# Redesigning a nanobody against a cupin family protein

The starting design was a 112-residue nanobody, resting its CDR2 and CDR3 against the strands and neighboring loops of a quercetin dioxygenase-like cupin family protein from Bacteroidota. Nothing here was made or assayed in a laboratory: structures and binding outcomes alike were computed.

Target sequence: MKQSKEFLLHKEIAVETVGNGVTRQIFGYNSQILLAKITFEKGSIGDVHQHPHVQTSYIESGKFEVMINNSKQILEKGDGFFVPGDTDHGVVCLEAGVIIDTFTPAREDFLK

Starting nanobody: EVQLVESGGGLVQAGGSLRLSCVASGITIKDSALAWYRQPPGNERDWVATIYEDVIRYADSVKGRFTVSRDNAKNTLYLQMNSLEPEDTATYYCWDFWNRIWGQGTLVTVSS

A model of the two together, with the target as the first chain:
Amino acid sequence: MKQSKEFLLHKEIAVETVGNGVTRQIFGYNSQILLAKITFEKGSIGDVHQHPHVQTSYIESGKFEVMINNSKQILEKGDGFFVPGDTDHGVVCLEAGVIIDTFTPAREDFLK
Amino acid sequence: EVQLVESGGGLVQAGGSLRLSCVASGITIKDSALAWYRQPPGNERDWVATIYEDVIRYADSVKGRFTVSRDNAKNTLYLQMNSLEPEDTATYYCWDFWNRIWGQGTLVTVSS
Repeated sequence: MKQSKEFLLHKEIAVETVGNGVTRQIFGYNSQILLAKITFEKGSIGDVHQHPHVQTSYIESGKFEVMINNSKQILEKGDGFFVPGDTDHGVVCLEAGVIIDTFTPAREDFLK
Repeated sequence: EVQLVESGGGLVQAGGSLRLSCVASGITIKDSALAWYRQPPGNERDWVATIYEDVIRYADSVKGRFTVSRDNAKNTLYLQMNSLEPEDTATYYCWDFWNRIWGQGTLVTVSS
């Protein structure tokens, strides 16, 4: 079983480009859970997709329009959203910012 | 039913200009998150530009040369392409982020 360190300092965590204007840092994880910090430039898009993992997300900064299934909502700093397994979701970044994503089980596809 | 139809492609000499159109039905362009993509021969689709409300974002390779605009009365998205280079040769597609719908594409060929 792979596991992260207990203390994760953002300056030591690799920044991975995962889309145009979208980067990801993998923070804490084991096989059961994974937390990621996703940074978006204004106008960048997290394409609509789905996965079996349950996702809970928190808007750390910026402003986003988030789609879950066929429902859309503008969310900003302090707001959050919840994505059940196998549920279409996507985001459009309206003001540059950061979304914190947590998945259960861990997104092992991120760890390769 | 959502439909996107691109047009305006053709053969153009390097340094020339071309304007592509994407006519939409089943959605309102004004309220939609839309993008232009292009697929060079034998390659995957590359992102070109995104427009949502007053937020517009361009790929670095086209910034300063390409301009996205809308005509809400005609429900049409445009891509004005200036200073064309042979590397801009591709089939150009418009993309509706929320409905996950592609148009059928329009071919642009830039000769040296």

Numbering runs sequentially along each chain, without an antibody scheme. In CDR2, T50 lay against target I45, V55 against target K42, and Y52 hydrogen-bonded to target E65, while R57 reached the target's N20 and E41. In CDR3, F97 covered the target's I45 to V48 and G90 to V92, W98 lay by target M67, and R100 paired with target D88. Framework residue W47 touched target N20.

Each candidate was built on the best design so far, the incumbent, and compared with it.

## R57S

The CDR2 mutation R57S produced a large predicted loss. The arginine had formed a salt bridge with target E41, hydrogen-bonded to N20 and rested against G43 and S44. Serine is short and uncharged, so it probably could not replace those links, and the candidate had no reliable pose.

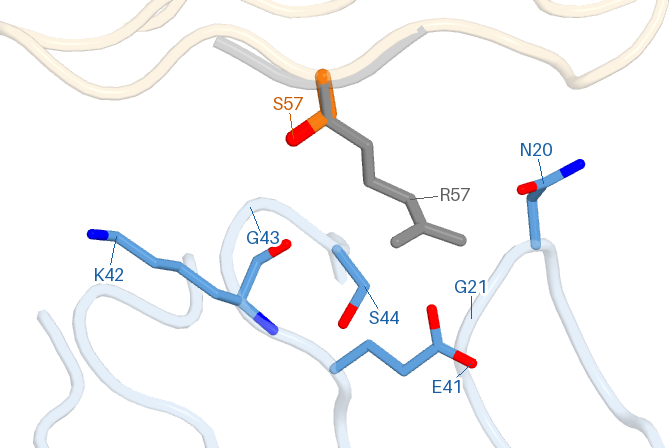
R57S laid onto the earlier design's pose, with the old side chain gray, the new one orange, and target residues including N20 and E41 blue. These views use one predicted model apiece and draw its polar contacts as dashes; the text goes by what most predictions agree on, which may be fewer bonds.

## R57A and F97L

Pairing R57A with F97L in CDR3 had a negative predicted effect. Alanine removed the charge that had faced target E41, and leucine replaced the ring spanning target I45, V48 and V92. The model could not place this candidate with confidence, and the pair alone could not show which mutation mattered.

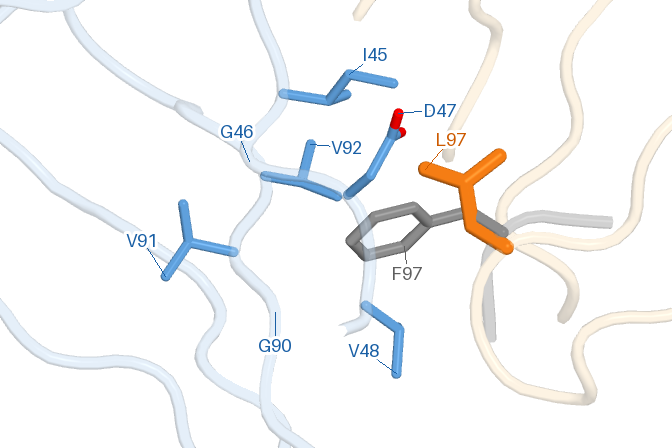
F97L beside target I45, V48 and V92.

## R57A

On its own, R57A also underperformed in silico, again without a dependable pose. A methyl group offers the target's N20 and E41 neither a hydrogen bond nor a charge. Removing the arginine was therefore enough for a loss, leaving the effect of F97L unresolved.

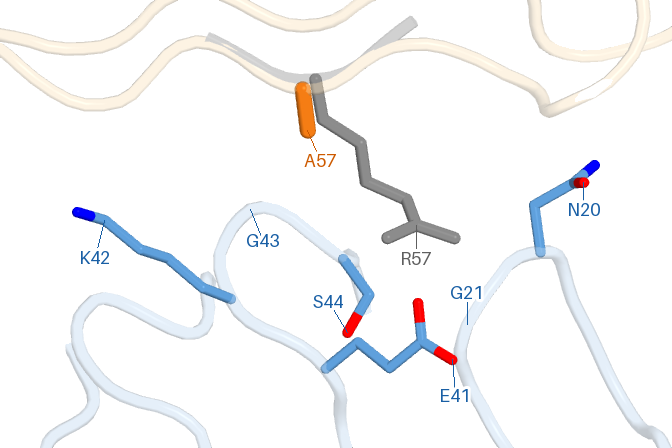
R57A near target N20, E41 and G43.

## Y52H

Y52H, in CDR2, came out ahead in the prediction and became the incumbent. Histidine kept the tyrosine's hydrogen bond to target E65 and its contacts with V92 and L94, but no longer pressed against E65. Binder R57 also gave up touching target S44. A smaller ring may have made the same bond with less crowding.

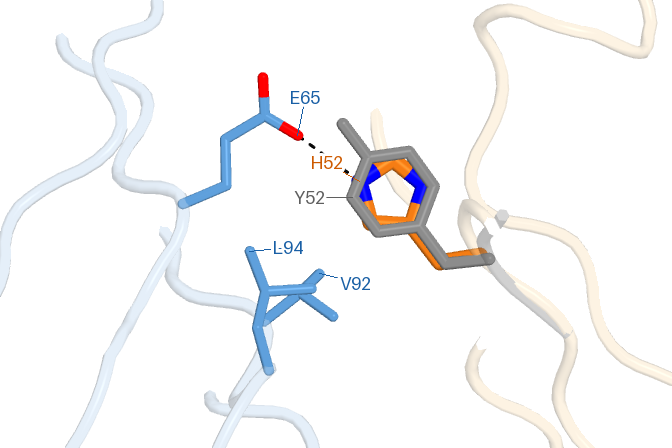
Y52H with target E65, V92 and L94.

## D31G and V55I

D31G in CDR1 with V55I in CDR2 left the prediction essentially level, so neither was kept. The aspartate had made no lasting contact, and glycine only grazed target K72. Isoleucine, like valine, lay against target K42 and L94. Elsewhere, binder E53 moved away from the like charge of target E65, while binder R57 regained target S44 but lost its hydrogen bond to N20. These shifts may have offset one another.

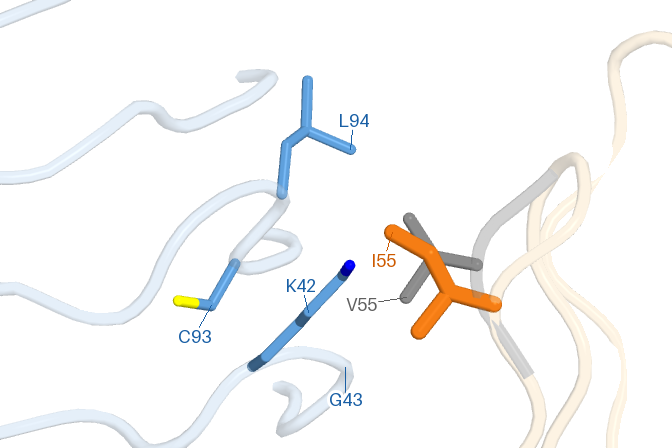
V55I beside target K42 and L94.

## R57Y

With R57Y, the predicted effect was strongly negative. In the incumbent, the arginine bonded to the target's N20, E41 and the backbone of K42. Tyrosine has size and a hydroxyl, but lacks the positive charge and flexibility that presumably suited this spot. No trustworthy pose emerged.

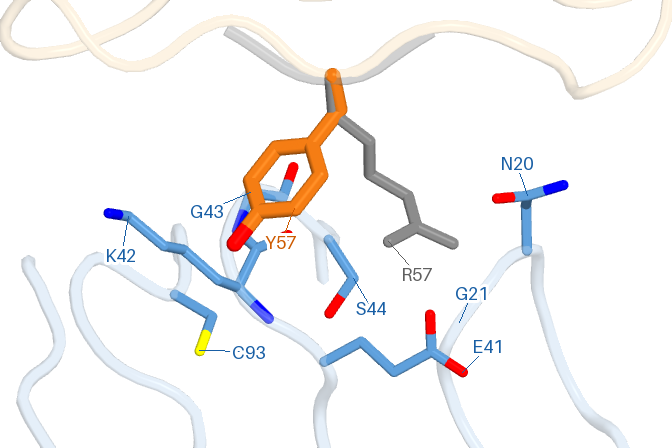
R57Y laid onto the earlier design's pose, near target N20, E41 and K42.

## W98R

The CDR3 mutation W98R fell far behind in the prediction. Tryptophan had spread across the target's E65, M67, K72 and V92, and the arginine candidate had no well-defined placement. A flexible, charged chain was likely a poor substitute for a broad ring over methionine and valine, even with a glutamate nearby.

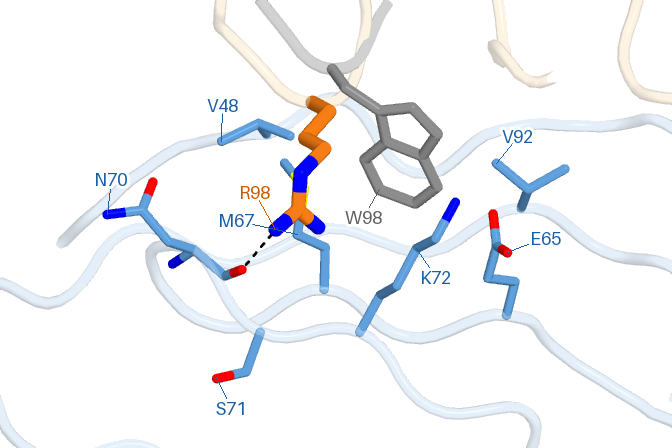
W98R among target E65, M67, K72 and V92.

## R57N and F97W

Combining R57N with F97W brought a large predicted loss and an uncertain pose. Asparagine could not form the arginine's salt bridge with target E41, and tryptophan added bulk where phenylalanine had lain over target G46 and G90. Earlier results made position 57 a suspect, but the two effects were not separated.

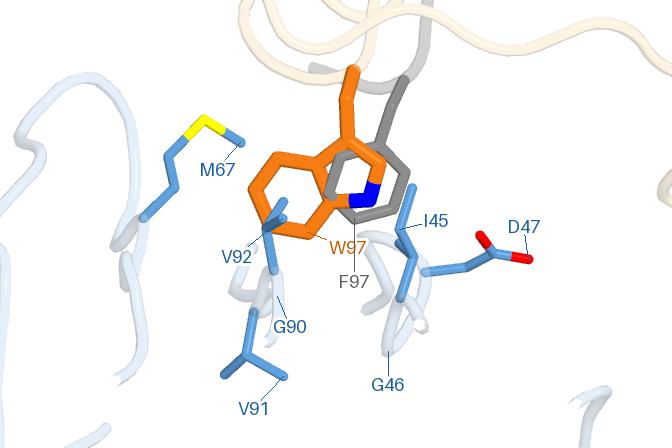
F97W near target I45, G46, G90 and V92.

## F97G

F97G underperformed the incumbent in silico. Of the phenylalanine's wide footprint, only a faint touch on target V48 survived. Binder W98 reached V48 too, and the backbone of binder D31 bonded to target K72, while binder R57 traded its hydrogen bonds to the target's N20 and K42 for one to the N20 backbone. These adjustments apparently did not make up for the uncovered surface.

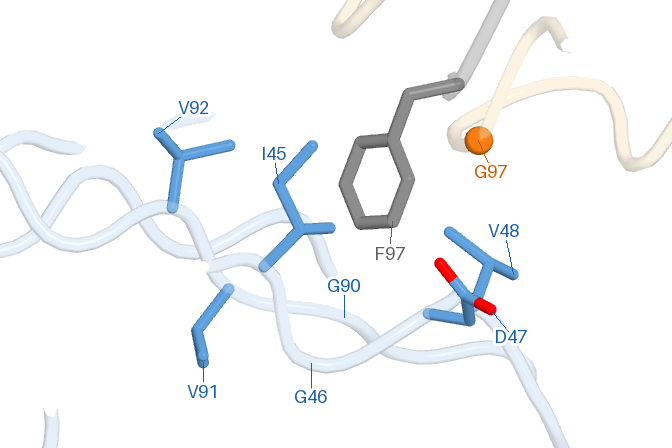
F97G facing target I45, V48 and V92.

## W98Y

W98Y gave a steep predicted loss. Tyrosine still met the target's E65, K72 and V92, and even added a hydrogen bond to E65, but it lost M67. Binder V55 also shifted from target L94 toward G43. Together with W98R, this suggested that tryptophan's broad nonpolar face mattered more than an extra polar contact.

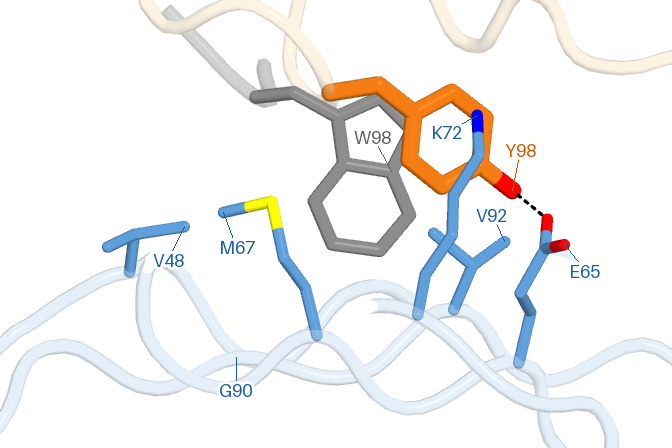
W98Y with target E65, M67, K72 and V92.

## D31Y and V55N

The candidate carrying D31Y and V55N came out behind in the prediction. Binder position 31 still had no stable partner. Asparagine kept target K42 but exchanged L94 for G43, and binder R57 picked up target S44. Losing a nonpolar contact with leucine was a plausible cause, although neither mutation was tried alone.

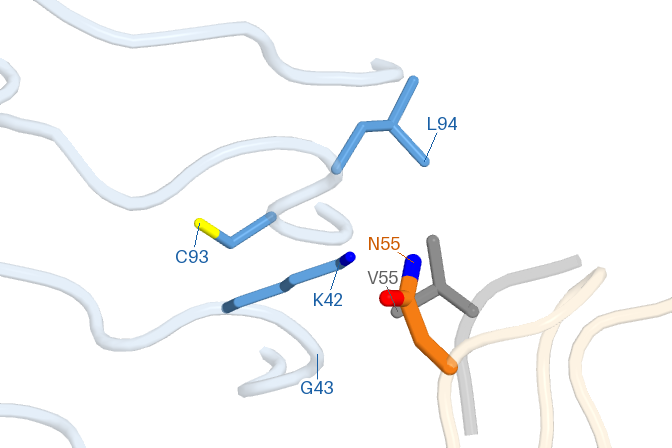
V55N near target K42, G43 and L94.

## E53K and F97E

E53K in CDR2 and F97E in CDR3 together delivered a predicted gain, and both entered the incumbent. Binder E53 had sat close to target E65, one negative charge beside another. Lysine turned that into a salt bridge and also lay against target I74 and L94.

The new glutamate at 97 retained target I45, D47 and V48 and hydrogen-bonded to the V48 backbone, while binder W98 gained contact with V48. However, the glutamate gave up target G46 and G90 to V92, and put its charge near the acidic D47. The charge reversal at 53 offered an appealing explanation, but no candidate isolated either mutation.

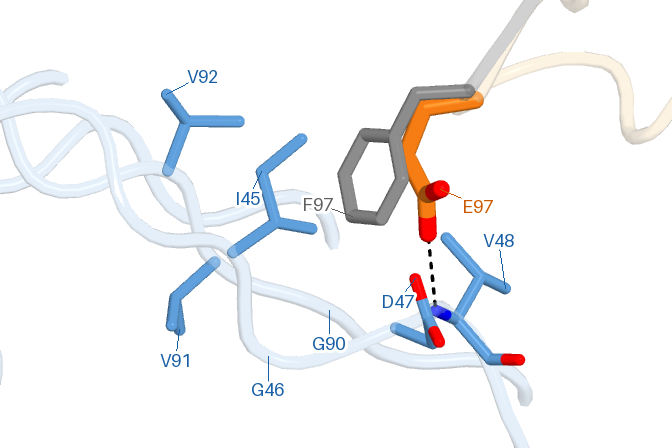
F97E beside target I45, D47 and V48.

## V55H

V55H underperformed by a wide margin in silico. Histidine kept the valine's contacts with target K42 and L94 and added a hydrogen bond to the L94 backbone. Meanwhile, binder R57 stopped lying against target E41 and leaned on N20. The larger ring may have disturbed its neighbor, but the contacts did not clearly explain so large a loss.

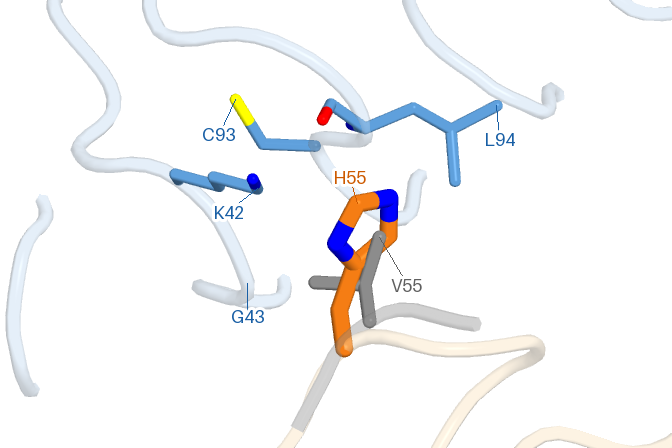
V55H with target K42 and L94.

## R100Y

For R100Y in CDR3, the predicted effect was sharply negative. Arginine had rested on target V48 and formed a salt bridge with D88, whereas tyrosine only brushed V48. Binder K53 also lost target L94. This edge of the site seemed to prefer a long, positive side chain to a ring.

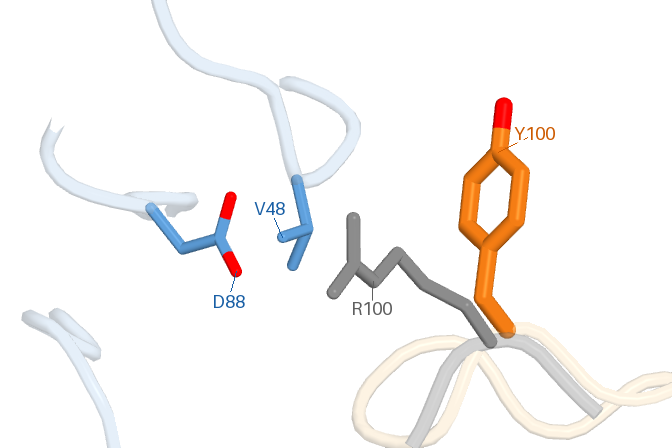
R100Y near target V48 and D88.

## R57Q

R57Q resulted in a large predicted loss. Glutamine preserved the hydrogen bond to the target's K42 backbone and touched K42 and G43, but reached neither N20 nor E41. Binder K53 let go of target L94 as well. The backbone bond evidently could not stand in for arginine's full set of interactions.

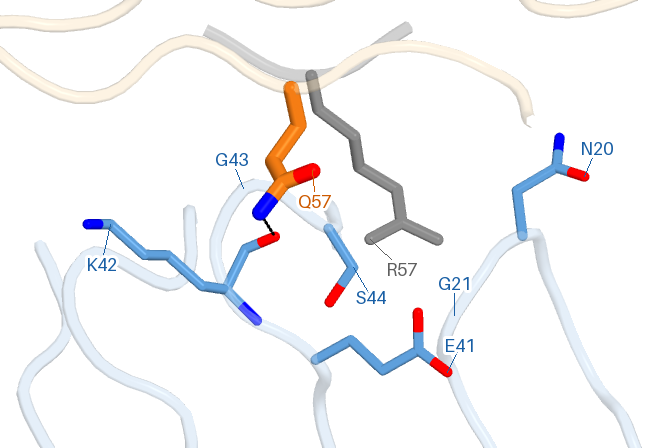
R57Q among target N20, E41, K42 and G43.

## H52R

H52R trailed the incumbent badly in the prediction, with no convincing pose. Histidine had bonded to target E65 while resting on V92. Arginine might seem a natural partner for glutamate, but binder K53 already paired with E65, and a long chain may have fitted poorly where the compact histidine had outperformed tyrosine.

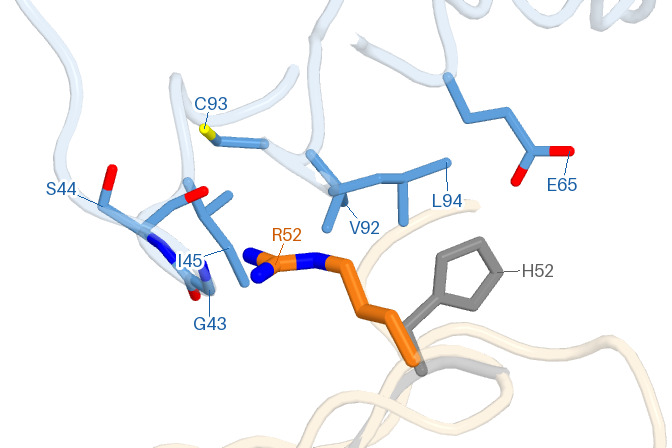
H52R laid onto the earlier design's pose, near target E65, V92 and L94.

## R57M

The predicted effect of R57M was negative. Methionine lay along target G43 and S44 but made none of the arginine's bonds to N20, E41 or K42. Length without a charged, hydrogen-bonding tip appeared insufficient.

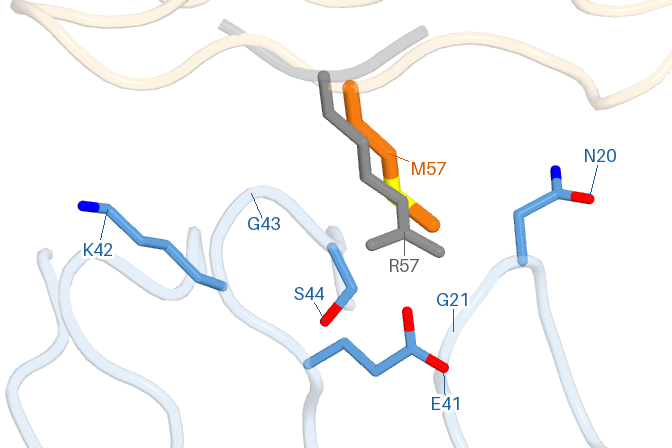
R57M beside target E41, G43 and S44.

## R57S, with H52, K53 and E97

Introduced into the current incumbent, R57S again came out far behind in the prediction. Serine only skimmed target K42 and G43, leaving N20 and E41 without the arginine's bonds, and binder K53 lost target L94. The mutations adopted elsewhere had not made the arginine dispensable.

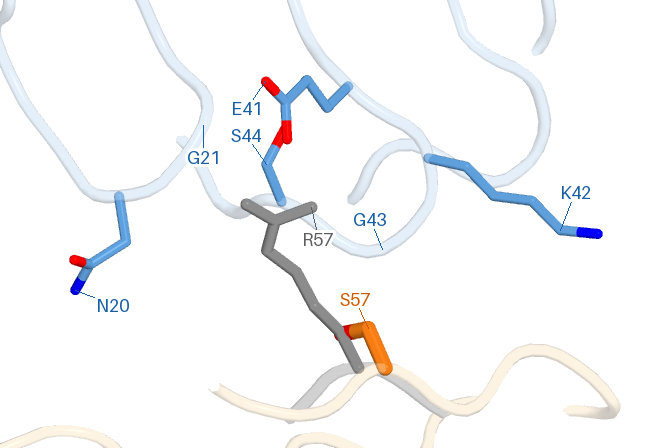
R57S near target N20, E41, K42 and G43.

## T50M

T50M, in CDR2, outperformed the incumbent in silico and was kept. Threonine had touched only target I45, while methionine held that contact and extended to G43. Its longer, flexible, nonpolar chain probably covered more of the strand, where glycine leaves room for a close approach.

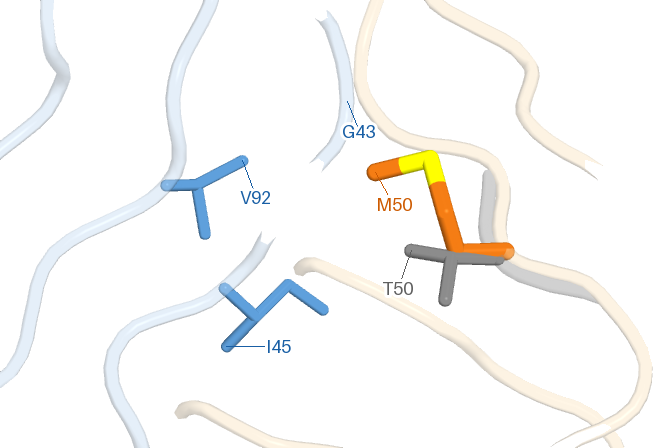
T50M with target G43, I45 and V92.

## What the predictions favor

The best design overall carried T50M, Y52H, E53K and F97E. It came out far ahead of the start in the prediction, with a confidently modelled interface.

Final nanobody: EVQLVESGGGLVQAGGSLRLSCVASGITIKDSALAWYRQPPGNERDWVAMIHKDVIRYADSVKGRFTVSRDNAKNTLYLQMNSLEPEDTATYYCWDEWNRIWGQGTLVTVSS

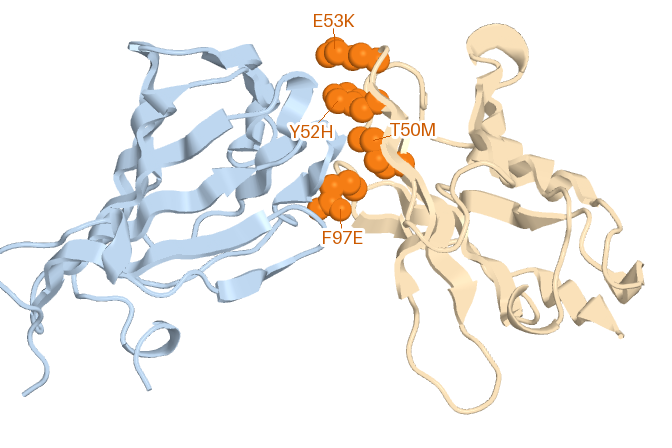
The final complex, with the target pale blue, the binder pale orange, and side chains that differ from the start as orange spheres.

Above all, the predictions favor keeping binder R57 and W98. The arginine tied together target N20, E41 and the K42 backbone, and every replacement tried fell behind. The tryptophan covered the target patch around M67 and V92, and in the final model also reached V48 and G90 and hydrogen-bonded to E65.

Around target E65, they favor a compact hydrogen-bonding histidine at binder position 52 and a lysine at 53. Lysine's support comes only from its pairing with E97, which showed that position 97 could do without a ring in that combination, although glycine there had been a loss.

Nonpolar side chains suit binder positions 50 and 55: methionine over target G43 and I45, and valine, or perhaps isoleucine, against target K42 and L94. Arginine is preferred to tyrosine at 100, though the final model retained only its contact with target V48, without the D88 salt bridge.

The predictions argue against a neutral residue at 57, tyrosine or arginine at 98, arginine at 52 and histidine at 55. They also caution against choosing a mutation for a new hydrogen bond alone, since both W98Y and V55H gained one and still fell far behind.